Interviewer: What is the target?

Designer: It is a bacterial peroxiredoxin of the OsmC family, a group of enzymes that break down peroxides.

Interviewer: The target's sequence is: MSQAQPTGLKISGRSVGPLSMVMHHGPSGATIQTTPPVDNGGDGSSFSPTDLCAASLGACASTIILLAAQRHQIPLAGITFDLVKQMNQSPRRLGRLIVTYVLDTDCTEESFAVLVAAGRACPVRLTLGPDVLVEERYVRASDPAERTSP

The starting design, a 93-residue minibinder, is: DEEEEEERILRKMKAFINLNMEDFADAAGLDDDDDYYDEREFERLARLYFEVFADYLKRNYSNFSRSAIEYASDYFEEYMRDAFEEYLRRRRR

Backbone model:
């Protein structure tokens, strides 16, 4: 018998230039590039690795909400989100993720709660450990106070 | 009175849990042939759903007292578990 290979989805990566990484999604061939942030030796020209980790929360919750809307036939024209990433020091790690999701929907409050519950239970949210503080807000596009960001 | 308030909030809790059961089961991640679930992950997931339920009540039914919401929290996980296990039994038939 040949040596066992781990099962699961394969992602590969290689360094390019001084501090950048290119990663390849095995099944699709899609790529993502990272560089360090300005406050950690980089030029800030792309997402840093911790930026990708933070962005994955917003993307994951949004995706699960869209799927729940399809399942329940809840009208949902789209989702946007704005996320603020805050780093801890000692050790340097993600500390706090502050995210607001704006759902373009006129559904009932009961249906809206279904969508919110789905987003809060998304896989990335469940994967983040208790040391990462996640503050989530879910608002409708029709709420004018929630659409304004200084 | 408190007894009427408690009956009302439990009725809303049960309706909320039933409405969300399929999504809850997907998040719990069981496949068709596996009826085992991790108790710690179940409790975490139920807590997330309770937080949404409680916020929904506060936003839409401002006449529930803080003590009524705490009363619902004492029963939420138990009812979620009962409903989830019944959901799994129905899927296996």
């Amino acid at each position: 018998m040949s040596q066992a290979q781990p099962t699961g989805l394969k992602i590969s990566g290689r360094s390019v230039g001084p501090l950048s990484m290119v990663m390849h999604h095995g099944p699709s061939g899609a790529t993502i590039q990272t560089t360090p942030p300005v406050d950690n030796g980089g030029d800030g020209s792309s997402f840093s690795p911790t930026d990708l980790c933070a962005a994955s929360l917003g993307a994951c919750a949004s995706t699960i909400i869209l799927l729940a809307a399809q399942r329940h036939q809840i009208p949902l024209a789209g989702i946007t989100f704005d996320l603020v990433k805050q780093m801890n020091q000692s050790p340097r790690r993600l500390g706090r993720l502050i995210v607001t999701y704006v759902l373009d929907t006129d559904c009932t409050e009961e249906s809206f709660a279904v969508l919110v519950a789905a987003g809060r239970a998304c896989p990335v949210r469940l994967t983040l450990g208790p040391d990462v503080l996640v503050e989530e807000r879910y608002v409708r596009a029709s709420d004018p106070a929630e659409r304004t960001s200084p | 009175d408190e007894e009427e308030e408690e009956e009302r909030i439990l009725r809303k809790m049960k309706a909320f849990i039933n409405l969300n059961m399929e999504d809850f089961a997907d998040a719990a991640g069981l496949d068709d042939d596996d009826d085992y679930y991790d108790e710690r992950e179940f409790e975490r997931l139920a807590r997330l759903y309770f937080e949404v339920f409680a916020d929904y009540l506060k936003r839409n039914y401002s006449n529930f007292s803080r003590s009524a919401i705490e009363y619902a929290s004492d029963y939420f996980e138990e009812y979620m578990r009962d409903a989830f296990e019944e959901y799994l039994r129905r899927r296996r038939r």

Where does it sit on the target?

Designer: On a mostly helical surface. Small nonpolar target residues, including A113, V114, V116, A117 and A121, form a patch with L126. Around it lie the target's acidic E109 and E110, its basic R71, R120 and R125, and H72. The binder meets this surface with its first two helices. All the structures and effects discussed here come from computer prediction, and none is confirmed by experiment.

Interviewer: The first trial makes two replacements in the binder, Y56F and E78R. What happens?

Designer: The pair is predicted to diminish binding, so the starting design remains the current lead. Y56, on helix 2, rests against the target's E109, E110 and A113, and phenylalanine keeps those contacts without the hydroxyl. Position 78, on helix 3, has no lasting contact with the target as either glutamate or arginine. The lost hydroxyl or the reversed charge could be responsible, but the contacts don't say which.

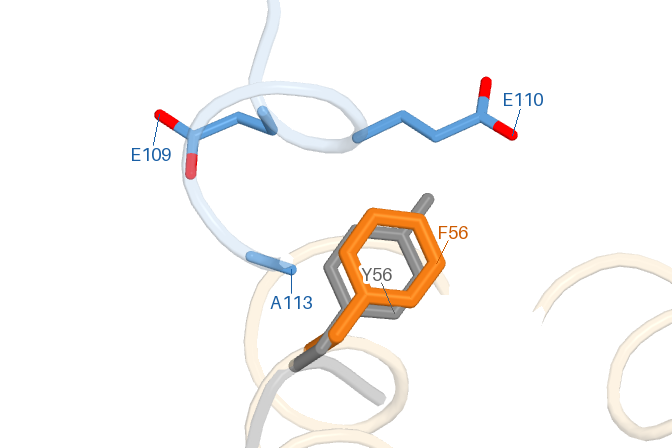
Y56F beside target residues E109, E110 and A113, with the old side chain in gray, the new one in orange and the target's residues in blue. In every panel, a dashed line is a polar contact in that particular model; the discussion ignores those that don't recur across predictions.

Interviewer: What about D26Q together with Y56R?

Designer: Predicted binding is much weaker, and the binder can no longer be placed reliably. D26, on helix 1, forms a salt bridge with the target's R71, which neutral glutamine cannot do. Arginine at 56 might seem a good match for the target's E109 and E110, but it gives up the ring that lies against them. Either replacement, or both, could account for the loss.

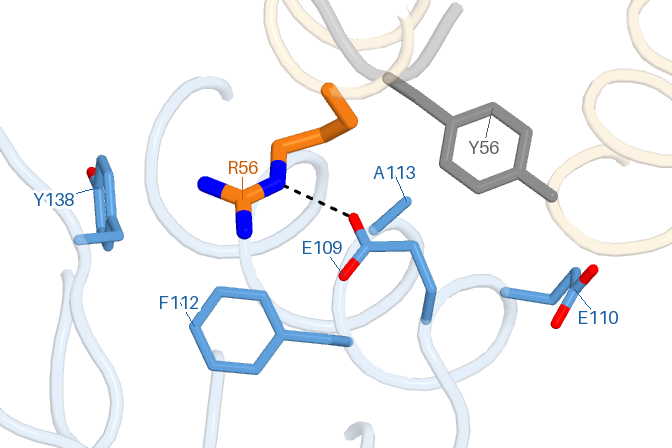
Y56R with target residues E109, E110, F112, A113 and Y138.

Interviewer: Next comes F16V on its own.

Designer: It is strongly disfavored by the calculation, leaving no dependable model of the complex. F16, on helix 1, only grazes the target's A113, so its direct contact hardly explains this. The large ring may help hold the binder's helices in position, and valine is both smaller and less suited to a helix.

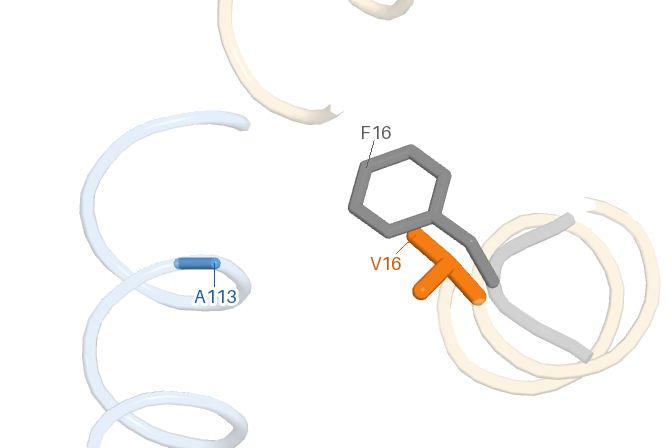
F16V next to the target's A113.

Interviewer: How does D23L fare?

Designer: It is a far poorer predicted binder. D23, also on helix 1, makes a salt bridge with the target's R71 and a hydrogen bond with H72. Leucine has a similar branched shape but can form neither, which probably explains why the variant has no well-defined position on the target.

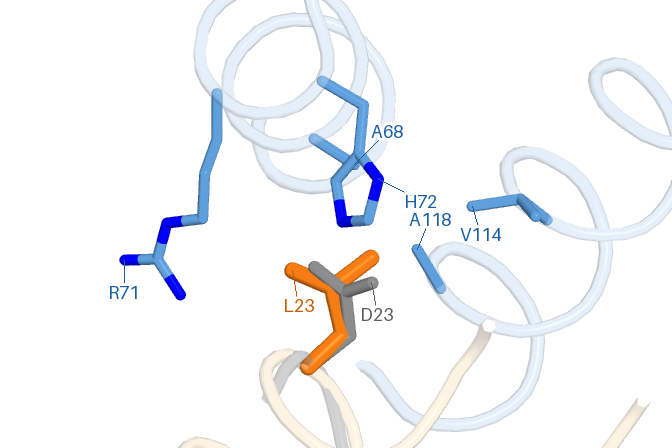
D23L among target residues A68, R71, H72, V114 and A118.

Interviewer: And L57I?

Designer: That replacement is predicted to boost binding, and it gives a new current lead. Position 57 is on helix 2, and neither leucine nor isoleucine there touches the target consistently, so the contacts offer no explanation. An indirect effect on how the binder's helices fit together is possible.

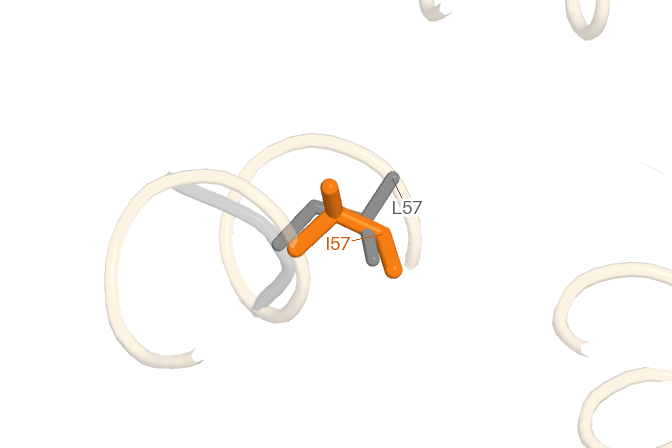
L57I, with no target residue close enough to be drawn.

Interviewer: With I57 in place, what does E22F do?

Designer: It is predicted to be harmful, and it is not kept. E22, on helix 1, both lies against the target's R71 and forms a salt bridge with it. Phenylalanine preserves the packing but cannot pair with the charge. Elsewhere, the binder's D23 gains packing against H72, while its L48 loses a contact it has with R120 in the current lead. The likely lesson is that a ring against R71 doesn't make up for an acid.

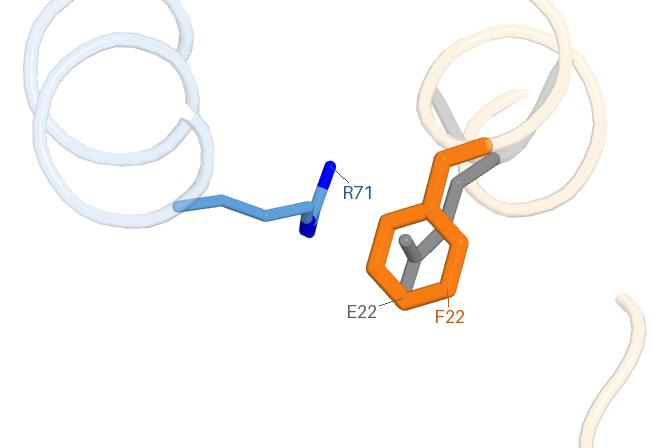
E22F beside the target's R71.

Interviewer: Back at position 23, what is the result of D23Q?

Designer: Predicted binding is far weaker, with no trustworthy placement of the binder. Glutamine is polar and could in principle hydrogen-bond to the target's H72, but it is longer than aspartate and has no charge to offer R71. Polarity alone appears insufficient here.

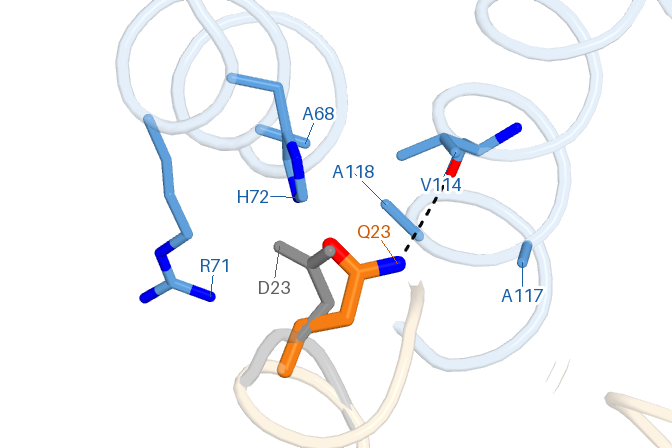
D23Q with target residues A68, R71, H72, V114, A117 and A118.

Interviewer: What about Y56M?

Designer: It is predicted to diminish binding sharply, and the arrangement of the complex becomes uncertain. This time position 56 changes alone, so the loss belongs to it. Methionine is hydrophobic but slim and flexible. The target's E109, E110 and A113 seem to suit a broad, rigid ring, which fits with phenylalanine keeping those contacts earlier.

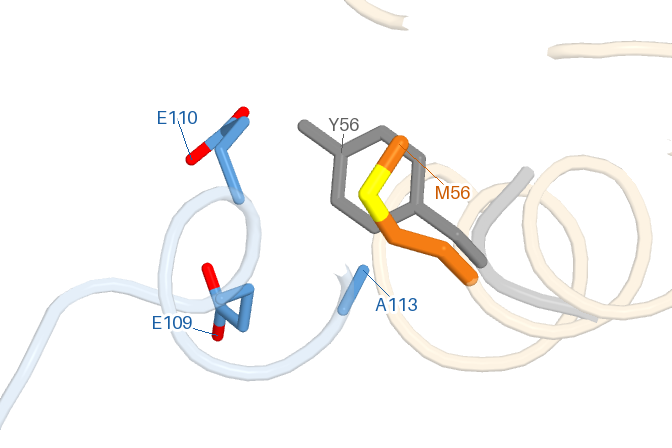
Y56M against target residues E109, E110 and A113.

Interviewer: The next trial combines Y49F with Y56A.

Designer: The combination is heavily disfavored by the calculation and yields no reliable bound structure. Y49, on helix 2, sits against the target's A117, and phenylalanine removes only its hydroxyl. Alanine at 56 removes the whole ring that covers E109, E110 and A113. Given the methionine result, Y56A is the likelier cause, but Y49F is not tried separately and can't be cleared.

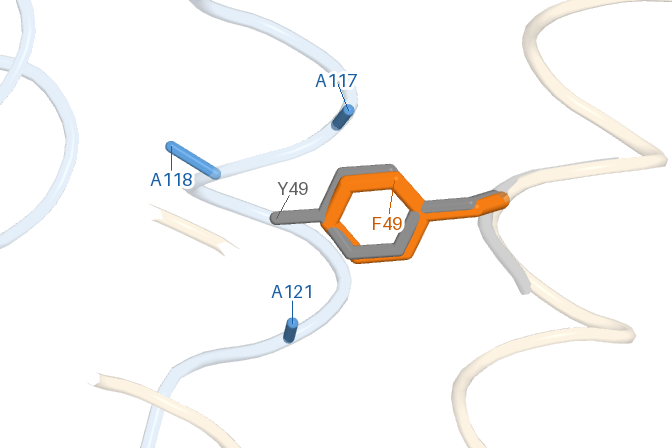
Y49F, laid onto the earlier design's pose, with target residues A117, A118 and A121.

Interviewer: How does L48I turn out?

Designer: It is favored by the calculation and joins L57I in the current lead. Leucine at this helix 2 position leans on the target's R120, and so does isoleucine. Arginine's long stem offers a surface for nonpolar packing, and isoleucine may fit it better, though the unchanged contact doesn't establish a reason.

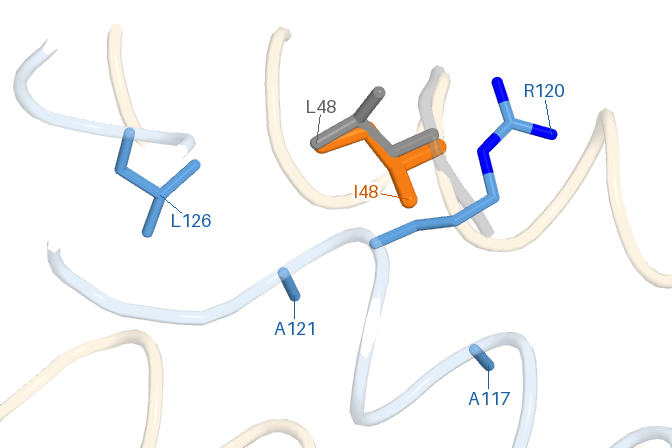
L48I with target residues A117, R120, A121 and L126.

Interviewer: On that background, what happens with D23I?

Designer: It is predicted to be very harmful and is dropped. Isoleucine nestles against the target's H72 and V114, but the salt bridge to R71 and the hydrogen bond to H72 are gone. Contacts shift along helix 1 as well. The binder's L19 leaves E110 and V114, and its E22 packs against H72 instead of R71. Its F16 gains packing on A113, and its N20 gains a hydrogen bond to E110, evidently without compensating. Leucine, glutamine and isoleucine all lack a negative charge, which suggests that the acid anchors this helix.

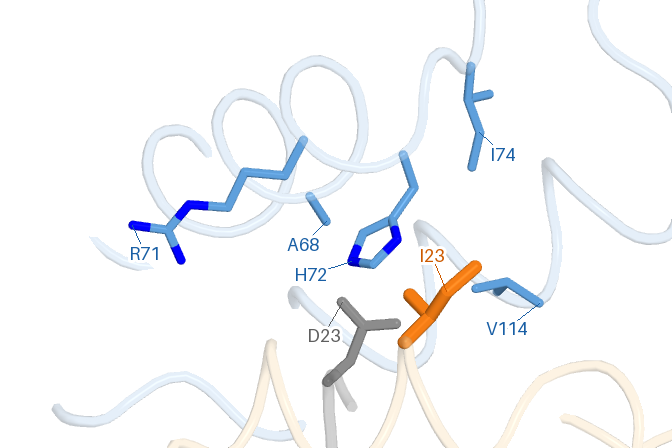
D23I among target residues A68, R71, H72, I74 and V114.

Interviewer: What about A15R paired with N20S?

Designer: That variant is a better predicted binder and becomes the current lead. Both positions are on helix 1. A15 has no persistent contact with the target, whereas arginine reaches E110, lying against it and forming a salt bridge. N20 brushes the target's V114 and A117, and the smaller serine brushes only V114. Meanwhile the binder's F16 settles onto A113 and V114, and its D23 gains packing against H72. The new charge pair is a plausible contributor, but serine may also let the helix sit closer, so the credit stays with the two together.

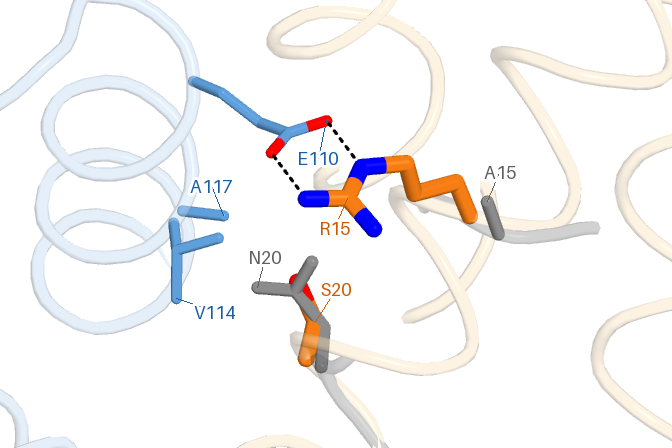
N20S and A15R with target residues E110, V114 and A117.

Interviewer: What does R93Q do?

Designer: It is predicted to be harmless, with no real gain either, so the current lead keeps its arginine. This is the binder's C-terminal residue, in a loop, and neither side chain makes lasting contact with the target.

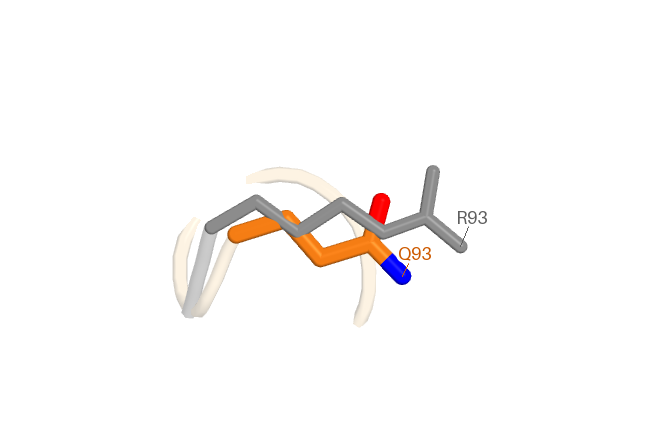
R93Q, with no target residue near enough to be shown.

Interviewer: And R15Y?

Designer: Predicted binding is weaker, so R15 stays. Tyrosine still lies against the target's E110, but the salt bridge is lost. With S20 present in both designs, this suggests that the positive charge at 15 adds something beyond packing.

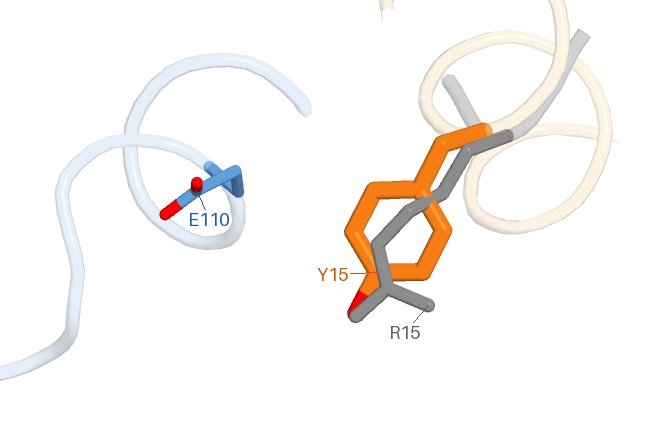
R15Y beside the target's E110.

Interviewer: What about D34N?

Designer: Predicted binding is essentially unchanged, and the replacement is not carried forward. Position 34 lies in a binder loop and doesn't steadily touch the target as aspartate or asparagine. Unlike the acid at 23, this one has no partner across the interface to lose.

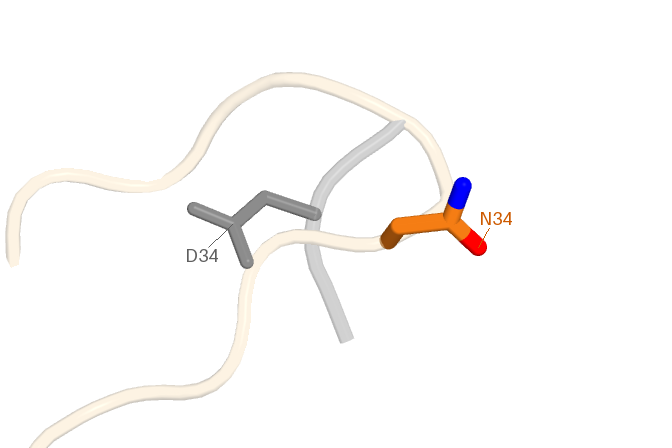
D34N, with no target residue within drawing range.

Interviewer: Which design comes out best overall?

Designer: The one carrying A15R, N20S, L48I and L57I. It is a far better predicted binder than the starting design, and its interface is modelled with confidence. Its sequence is: DEEEEEERILRKMKRFINLSMEDFADAAGLDDDDDYYDEREFERLARIYFEVFADYIKRNYSNFSRSAIEYASDYFEEYMRDAFEEYLRRRRR

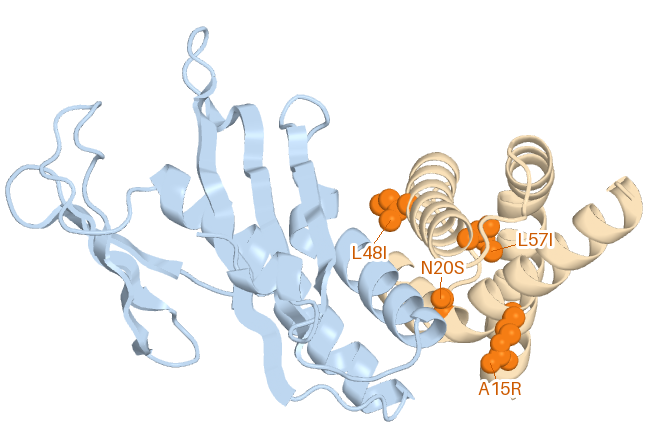
The whole final complex, with the target in pale blue, the binder in pale orange and the side chains that differ from the start as orange spheres.

Interviewer: So what does this target want from a binder?

Designer: The predictions favor a nonpolar center with matched charges around it. On the binder's helix 1, F16 and L19 cover the target's A113 and V114. The binder's acidic E22, D23 and D26 gather around R71, with D23 also hydrogen-bonding to H72, and its basic R15 pairs with E110.

On helix 2, the predictions favor an aromatic ring at 56 against the target's E109, E110 and A113, with tyrosine in the best design. They also prefer isoleucine to leucine at 48, against R120, and at 57, which makes no steady contact. The binder's L45, Y49 and V52 cover the nonpolar patch, E51 pairs with R120, N60 rests on E109, and R44 hydrogen-bonds to the backbone of R125, L126 and L128. Those roles rest on the modelled structure alone, since none of these residues is varied by itself.

The predictions argue most strongly against removing the acid at 23, giving up the ring at 56, or shrinking F16 to valine. They also disfavor trading the salt bridges at 15 and 22 for aromatic packing, while neutralizing the loop charge at 34 or 93 makes little difference.